# Mutating a nanobody against a helix-turn-helix protein

The target is a helix-turn-helix protein from Paraburkholderia sp. BL23I1N1.

Target sequence: MTKETLIKAIGKEIRARRKLKKLTQAGLALRAEVHPNTVSLIERAQTIAGFDALIDIADALGVPLSQLIKAAEDRGGLR

Starting nanobody, numbered sequentially along the chain: EVQLQASGGGLVQAGGSLRLSCAASGRTLSDHIIAWFRQAPGKEREFVTAILWSDGATSYTDSVKGRFTISRDNAKNTVYLEMNSLKPEDTAVYYCATFDTDDTGDDDGEKMYKYWGQGTQVTVSS

Backbone model:
């Protein structure tokens, strides 16, 4: 598993859970107190999310950060 | 392309239970959300519940929380809807639908769902 693969998987997991909660990117950004562009870039793996941003996004999605990361690792890393 | 087959509908008395199935074929569901919608006569189709295939995370509309449970069976490529404590207002045609969350489209609501199964009738008598 490469760093690039995990970054992409984290973005995909955020997008999937956002859509499950029926949130727009702007809606998630508002809840997480980040810029809407930040959510878009993170989901598309066009930037590396800071740890604070990941914490805030996980809280806004109502999911523990550990569970978000585990789900992303399972998606990207395949065992 | 995903093909969906919904089944398990029927007639049940109020307070009863039913289990609906939505069998998927064609492609893997790895990044998909699978949802149940329902449409009562003369009403708009409404969201009921959804599951994220990858990790089993769920979402429910308020009117069914605690009564309905969505789940998946990875080996059978099938989603289930266990409906308990059924009420006459649950009477509707139930549809399963899905979309790939990796799709970059901007649609929201019902328009996000690209693939739809045939409906299955649930009738709850008083």
């Amino acid at each position: 598993m490469t760093k690039e693969t995990l970054i992409k998987a984290i973005g995909k997991e955020i997008r999937a859970r956002r859509k499950l909660k029926k949130l727009t990117q702007a809606g998630l950004a508002l809840r997480a107190e980040v810029h809407p562009n930040t959510v878009s870039l993170i989901e598309r793996a066009q930037t590396i999310a800071g740890f604070d941003a990941l914490i805030d996004i996980a809280d806004a999605l109502g999911v523990p950060l550990s569970q978000l990361i585990k789900a992303a690792e399972d998606r990207g890393g395949l065992r | 392309e995903v093909q969906l087959q919904a089944s398990g509908g029927g007639l049940v008395q109020a307070g009863g239970s039913l289990r609906l199935s939505c069998a998927a074929s064609g492609r893997t569901l790895s990044d998909h959300i699978i949802a149940w919608f329902r449409q009562a006569p003369g009403k708009e189709r409404e969201f009921v519940t959804a599951i994220l295939w990858s990790d089993g995370a769920t979402s429910y509309t308020d009117s069914v929380k605690g009564r309905f449970t969505i789940s998946r069976d990875n080996a059978k490529n099938t989603v289930y809807l266990e409906m308990n404590s059924l009420k006459p207002e649950d009477t509707a045609v139930y549809y399963c639908a899905t979309f790939d969350t990796d799709d970059t489209g901007d649609d929201d609501g019902e328009k996000m769902y690209k693939y739809w199964g045939q409906g299955t009738q649930v009738t709850v008598s008083s």

All structures and binding effects here are computed predictions, and experiments might show something different.

## 1. Thr101Val and Met112Gln

In the nanobody's CDR3, Thr101 rests against the target's Ala16, and Met112 grazes its Lys19. The mutant is predicted to bind more tightly than the starting design and becomes the baseline.

Val101 covers target Arg15 as well as Ala16, and Gln112 hydrogen-bonds to Lys19. The loop's Asp106 and Asp108 also reach target Gln25 and Thr24, respectively. Extra packing and an amide suited to lysine could both contribute.

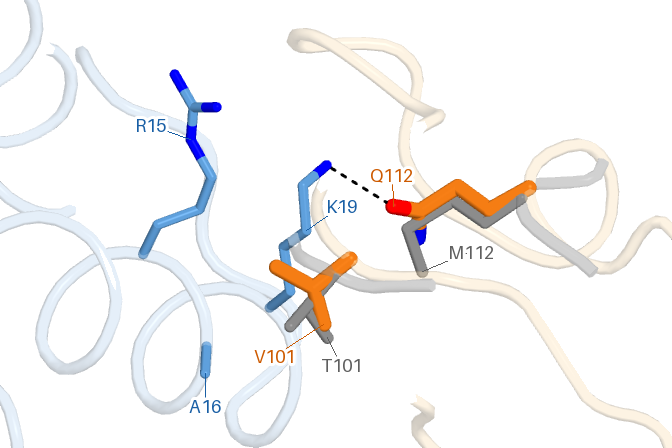
Thr101Val and Met112Gln beside target Arg15, Ala16 and Lys19, with old side chains gray, new ones orange and target residues blue. These views use one predicted model apiece and draw its polar contacts as dashes; the text follows the consensus of the predictions, so the two can differ.

## 2. Ile33Val and Gln112Trp

Ile33 in CDR1 lies against the target's Lys19 and Leu20, while Gln112 hydrogen-bonds to Lys19. Predicted binding is weaker, so the baseline stays.

Val33, one carbon shorter, only brushes Leu20. Trp112 trades the hydrogen bond for packing against target Lys19 and Lys22. Lost nonpolar contact at position 33 is a plausible cost, though the mutations are not separated.

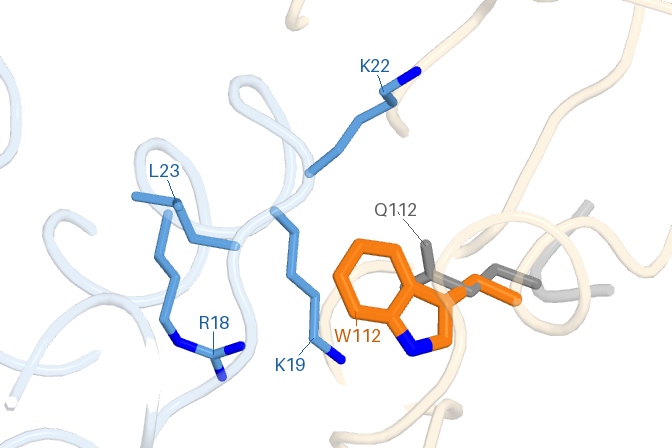
Gln112Trp with target Arg18, Lys19, Lys22 and Leu23.

## 3. Asp31Trp, Ile33Asp and Asp108Gln

Asp31 in CDR1 forms a salt bridge with the target's Arg75, and Ile33 covers Lys19 and Leu20. In CDR3, Asp108 pairs with target Lys19 and touches Thr24. This mutant is predicted to bind more weakly and is dropped.

The nanobody shifts, with Asp33 taking over Arg75 while Trp31 and Gln108 find no lasting partner. Placing a charge where isoleucine met nonpolar surface may drive the rearrangement.

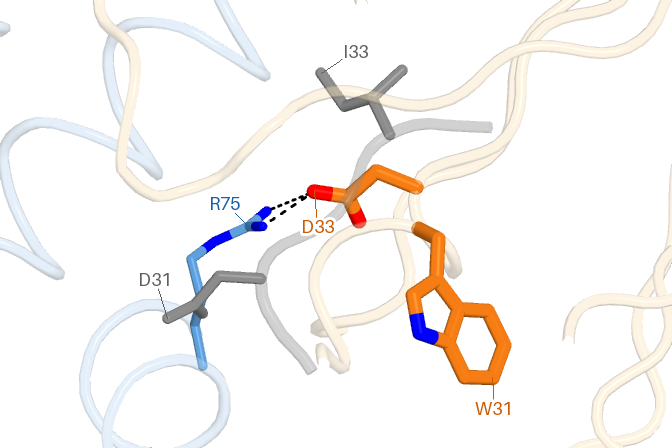
Ile33Asp and Asp31Trp with target Arg75, the old binder laid onto the new pose.

## 4. Ile51Phe, Val101Met and Gly105Trp

Ile51 in CDR2 skims the target's Leu20. In CDR3, Val101 meets target Arg15 and Ala16, and Gly105's backbone hydrogen-bonds to Lys19. The prediction is for much weaker binding, and the baseline holds.

No reliable binding geometry emerges. All three side chains grow, so crowding is possible, as is losing a loop shape that glycine permits.

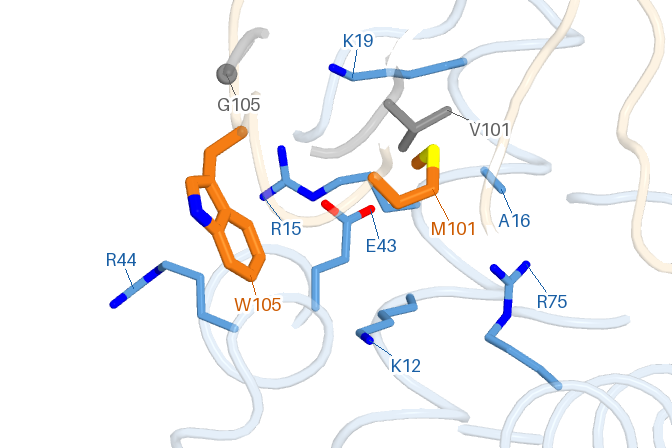
Val101Met and Gly105Trp amid target residues including Arg15, Ala16 and Lys19.

## 5. Phe99Gly and Asp108Leu

Both CDR3 residues engage the target's Lys19, Phe99 by packing and Asp108 through a salt bridge; Asp108 also touches Thr24. The pair is predicted to bind more weakly and is set aside.

Leu108 spreads across target Lys19, Lys22, Leu23 and Thr24, but Gly99 has no stable contact, and the nanobody's Ile33 loses Lys19. The new packing apparently cannot replace the ring and charge around that lysine.

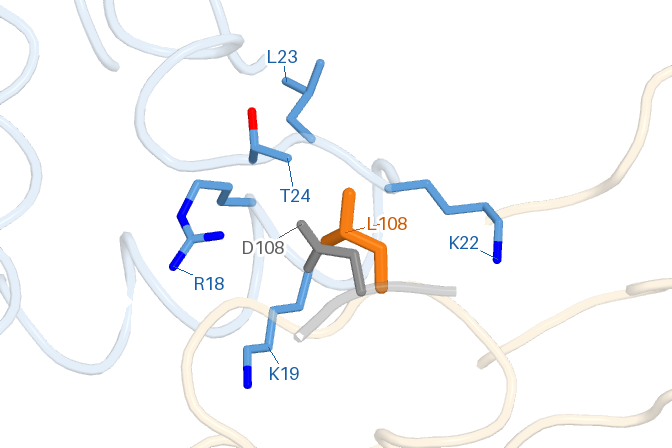
Asp108Leu with target Arg18, Lys19, Lys22, Leu23 and Thr24.

## 6. Ile33Val and Val101Thr

Ile33 contacts the target's Lys19 and Leu20, and Val101 its Arg15 and Ala16. With both mutations, the nanobody is predicted to bind far more weakly, leaving mutant 1 as the baseline.

The model cannot place it with confidence. Threonine was accommodated in the starting design, so suspicion falls on the shortened residue 33 or on the combination.

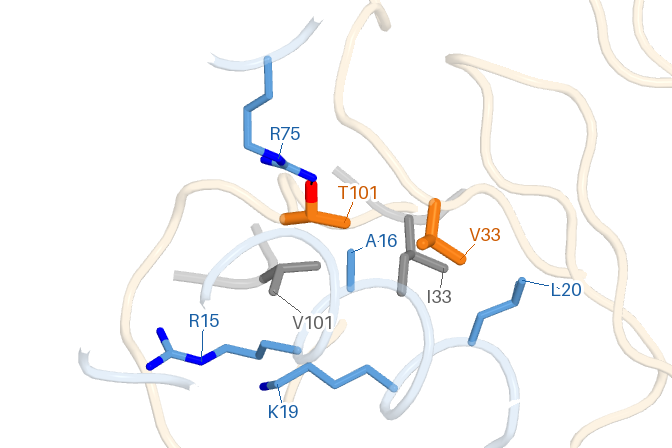
Val101Thr and Ile33Val near target Arg15, Ala16, Lys19 and Leu20.

## 7. Ser54His, Thr58Phe and Gln112Trp

In CDR2, Ser54 just reaches the target's Arg75 and Thr58 its Leu20. Gln112 hydrogen-bonds to target Lys19. Tighter binding is predicted, and all three mutations enter the baseline.

His54 hydrogen-bonds to target Glu13 and lies against Ala71 and Arg75, a setting suited to a polar ring. Trp112 meets Lys19 and Lys22, whose long carbon stems suit aromatic packing, while Phe58 remains marginal. Histidine may matter most, but no mutant isolates it. Trp112's return also points to Val33 as the likelier liability in mutant 2.

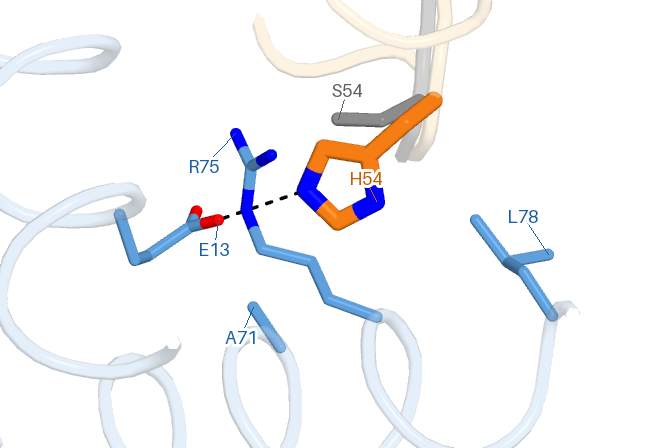
Ser54His with target Glu13, Ala71, Arg75 and Leu78.

## 8. Ala57Leu and Asp106Glu

Ala57 in CDR2 lightly touches the target's Arg17 and Leu20; Asp106 in CDR3 now has no lasting contact. The mutant is predicted to bind more weakly, so neither mutation is kept.

Leu57 packs against both target residues and Glu106 stays free, but the nanobody's His54 loses target Ala71. Added bulk may nudge CDR2 out of position, although the glutamate could also be responsible.

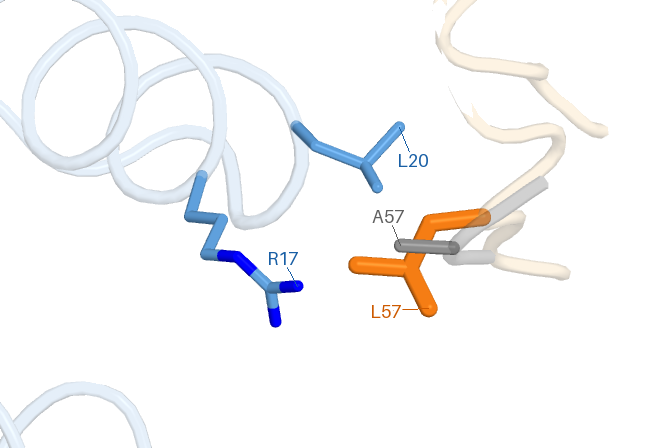
Ala57Leu with target Arg17 and Leu20.

## 9. Leu52Glu, His54Tyr and Asp55Lys

In CDR2, Leu52 covers the target's Ala16, and His54 engages Glu13, Ala71 and Arg75. Asp55 pairs with target Arg17 but sits near the like-charged Glu13. Predicted binding is much weaker, and the baseline is unchanged.

No dependable complex is modelled. Lys55 might suit Glu13 but would face positive Arg17, while Glu52 would put a charge against nonpolar Ala16. Either, or the larger ring at 54, could disrupt the fit.

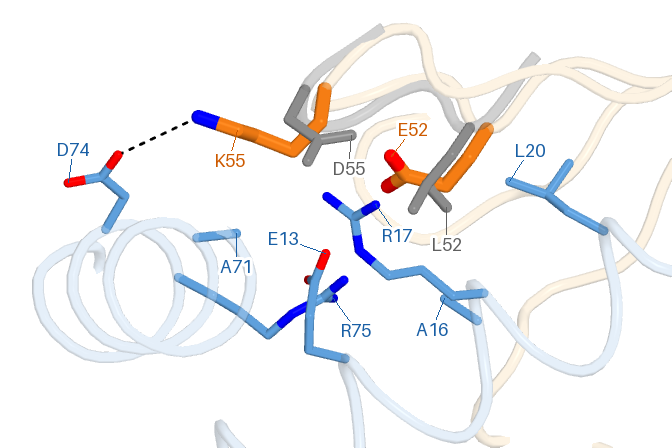
Asp55Lys and Leu52Glu among target residues including Glu13, Ala16 and Arg17.

## 10. Asp55Ser, Phe99Ser and Asp106Glu

Asp55 forms a salt bridge with the target's Arg17, Phe99 leans on its Lys19, and Asp106 lacks a regular partner. These mutations are predicted to weaken binding and are discarded.

Ser55 only grazes Arg17, Ser99 loses contact, and Glu106 merely brushes Lys19. Relieving repulsion from target Glu13 seems not to offset the losses. As in mutant 5, removing the ring at 99 accompanies a predicted decline.

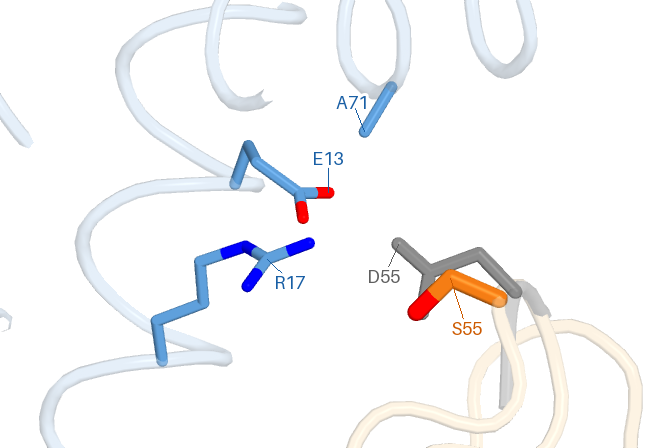
Asp55Ser with target Glu13, Arg17 and Ala71.

## 11. Ile33Val and His54Ser

Ile33 sits on the target's Lys19 and Leu20, while His54 spans its Glu13, Ala71 and Arg75. This combination is predicted to bind far more weakly, so mutant 7 remains the baseline.

Its placement on the target is uncertain. Shortening both side chains probably removes support from two separate patches at once.

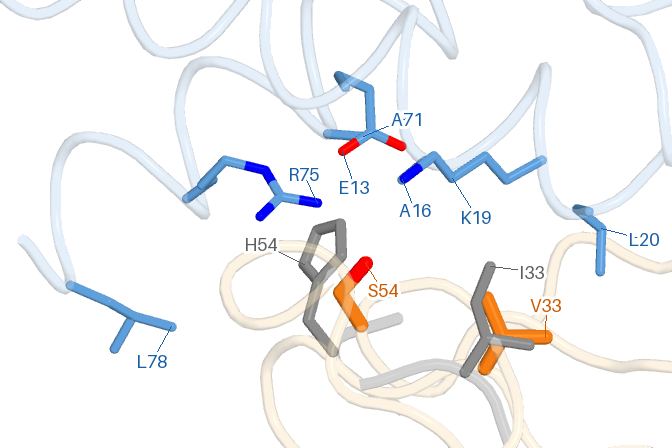
His54Ser and Ile33Val with target residues including Glu13, Lys19, Leu20, Ala71 and Arg75.

## 12. Val101Gln and Asp108Tyr

Val101 touches the target's Arg15 and Ala16, and its backbone hydrogen-bonds to Lys19. Asp108 has no persistent contact in this baseline. Much weaker binding is predicted, and the pair is rejected.

Again, no trustworthy geometry results. Like methionine in mutant 4, glutamine may be too long for the space beside Ala16, though Tyr108 cannot be cleared.

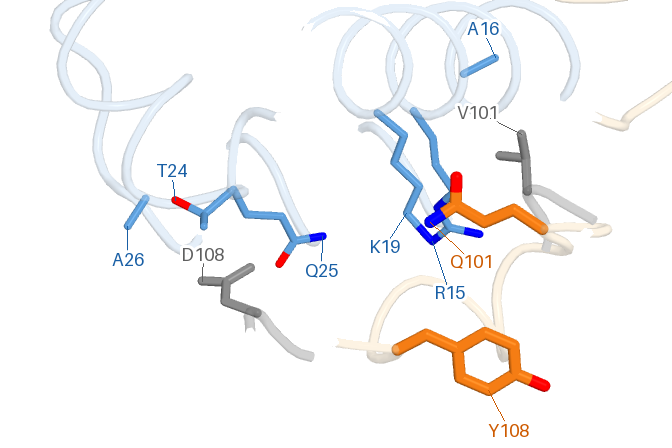
Val101Gln and Asp108Tyr laid onto the earlier design's pose, with target residues including Arg15, Ala16, Lys19 and Thr24.

## 13. Ser30Met, Val101Ala and Thr104Gln

Ser30 in CDR1 has no regular target contact. In CDR3, Val101 meets the target's Arg15 and Ala16, and both its backbone and Thr104 hydrogen-bond to Lys19. The mutant is predicted to bind about as tightly as the baseline, which stays.

Ala101 keeps Ala16 and the backbone bond, Gln104 lets go of Lys19, and Met30 skims target Arg75. A small residue therefore seems sufficient at 101, with Arg15 packing dispensable.

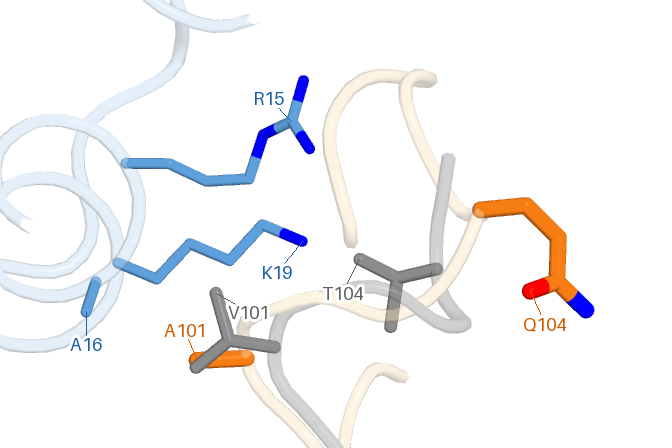
Val101Ala and Thr104Gln with target Arg15, Ala16 and Lys19.

## 14. Phe58Asp and Val101Thr

Phe58 brushes the target's Leu20, while Val101 contacts its Arg15, Ala16 and Lys19. The mutant is predicted to bind more tightly and takes over as the baseline.

Asp58 is still peripheral, and Thr101 retains only Ala16. Elsewhere, the nanobody's Ser59 gains packing on target Leu20 and Asp102 on Lys12, while other polar contacts disappear. These exchanges do not clearly explain the gain, though an added negative charge may suit this lysine- and arginine-rich surface. Val101Thr also appeared in mutant 6, so its companions evidently matter.

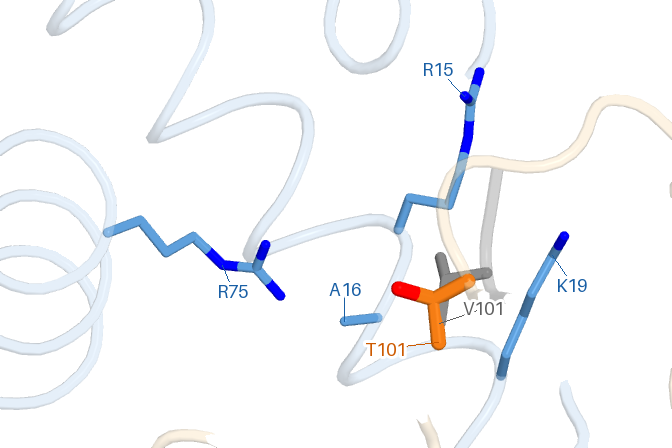
Val101Thr with target Arg15, Ala16, Lys19 and Arg75.

## 15. Ala50Asn and Asp58Tyr

Both CDR2 residues make only glancing contact with the target's Leu20. Predicted binding is essentially unchanged, and the baseline is retained.

Asn50 packs against Leu20 and hydrogen-bonds to its backbone, but the nanobody's Ser59 loses that residue, so the effects may cancel. Tyr58 stays marginal, suggesting that charge at 58 is not essential.

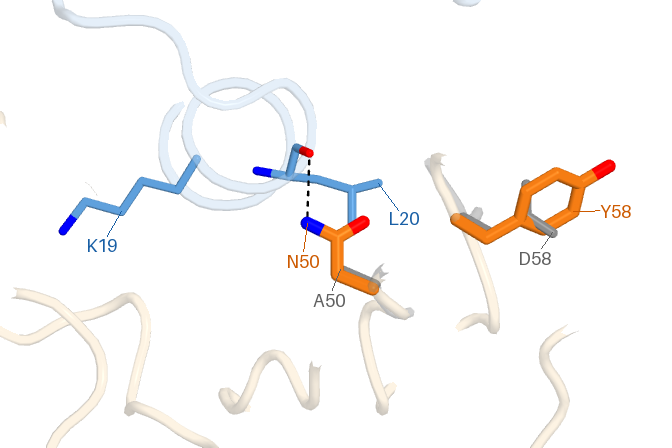
Ala50Asn and Asp58Tyr with target Lys19 and Leu20.

## 16. Ile33Val and Asp106Glu

Ile33 covers the target's Lys19 and Leu20; Asp106 has no settled partner. The nanobody is predicted to bind more weakly, and neither mutation carries forward.

Val33 keeps Leu20 but misses Lys19, and Glu106 remains unengaged. Isoleucine's extra reach is the likelier explanation, although Glu106 also accompanied weaker predictions in mutants 8 and 10.

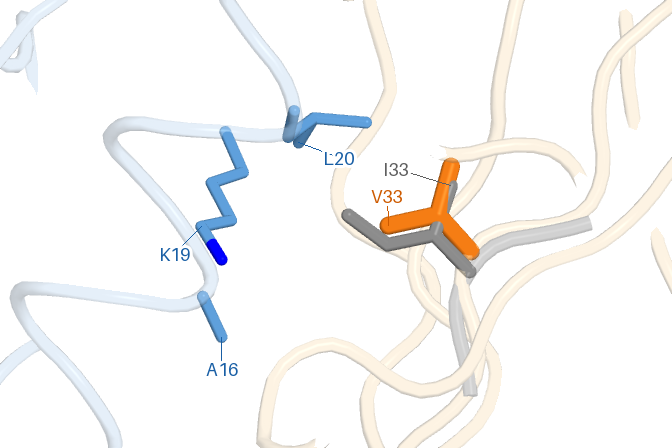
Ile33Val with target Ala16, Lys19 and Leu20.

## 17. Leu52Phe and Ser59Asp

In CDR2, Leu52 rests on the target's Ala16 and Ser59 on its Leu20. Weaker binding is predicted, so the baseline stands.

Phe52 keeps Ala16, and Asp59 adds salt bridges to target Lys21 and Lys22. However, the nanobody's His54 loses its hydrogen bond to Glu13 and moves toward target Asp74. The larger ring may displace CDR2, costing more than exposed salt bridges return.

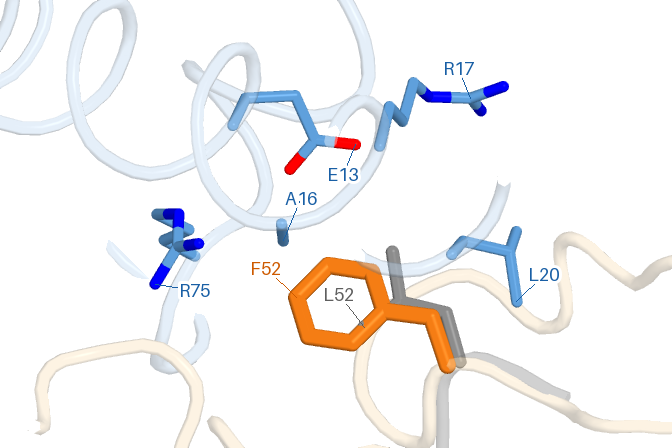
Leu52Phe with target Glu13, Ala16, Arg17, Leu20 and Arg75.

## 18. Phe99Trp, Asp103Pro and Gly105Val

In CDR3, Phe99 lies against the target's Lys19, Asp103 grazes it, and Gly105 has no lasting contact. This mutant is predicted to bind much more weakly and is not adopted.

No convincing complex emerges. Introducing proline and replacing glycine both restrict the backbone, which may distort the loop; tryptophan could also crowd Lys19.

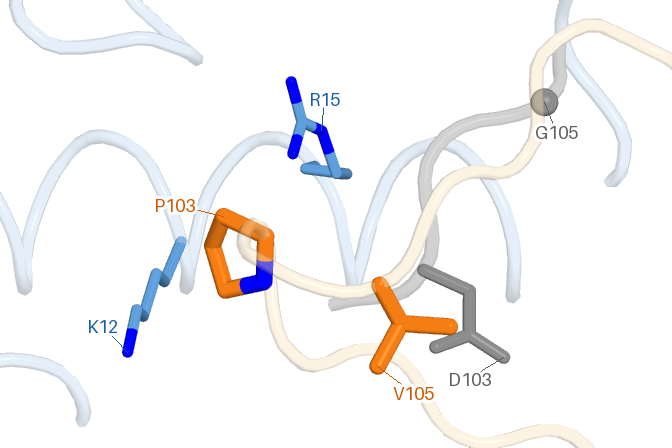
Asp103Pro and Gly105Val laid onto the earlier design's pose, with target Lys12 and Arg15.

## What the target wants from a binder

Mutant 14 is the best design overall, differing from the start by Ser54His, Thr58Asp and Met112Trp. It is predicted to bind far more tightly than the starting nanobody, with moderate confidence in the modelled interface.

Final sequence: EVQLQASGGGLVQAGGSLRLSCAASGRTLSDHIIAWFRQAPGKEREFVTAILWHDGADSYTDSVKGRFTISRDNAKNTVYLEMNSLKPEDTAVYYCATFDTDDTGDDDGEKWYKYWGQGTQVTVSS

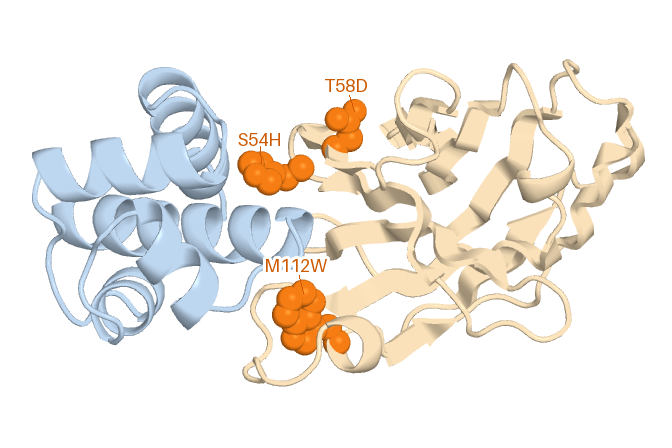
The whole final complex, with the target pale blue, the binder pale orange and side chains that differ from the start as orange spheres.

The predictions favor close nonpolar packing on the target's Ala16, Lys19 and Leu20. On the nanobody, Ile33 spans Lys19 and Leu20, Phe99 and Trp112 meet Lys19, and Leu52 and a compact residue at 101 cover Ala16. Ser59 adds contact with Leu20, and framework Phe47 with target Lys22.

Around this center, they favor a polar ring, His54, between target Glu13, Ala71 and Arg75. The nanobody's acidic Asp31, Asp55 and Asp102 complement target Arg75, Arg17 and Lys12, respectively. Position 58 appears permissive.

Because mutations came in groups, the warnings are inferences. The predictions argue against shortening or charging Ile33, replacing Phe99 or Leu52, removing Asp55's negative charge, lengthening residue 101 or 106, and replacing Gly105 with something bulky. They favor preserving the central fit over adding contacts at its edges.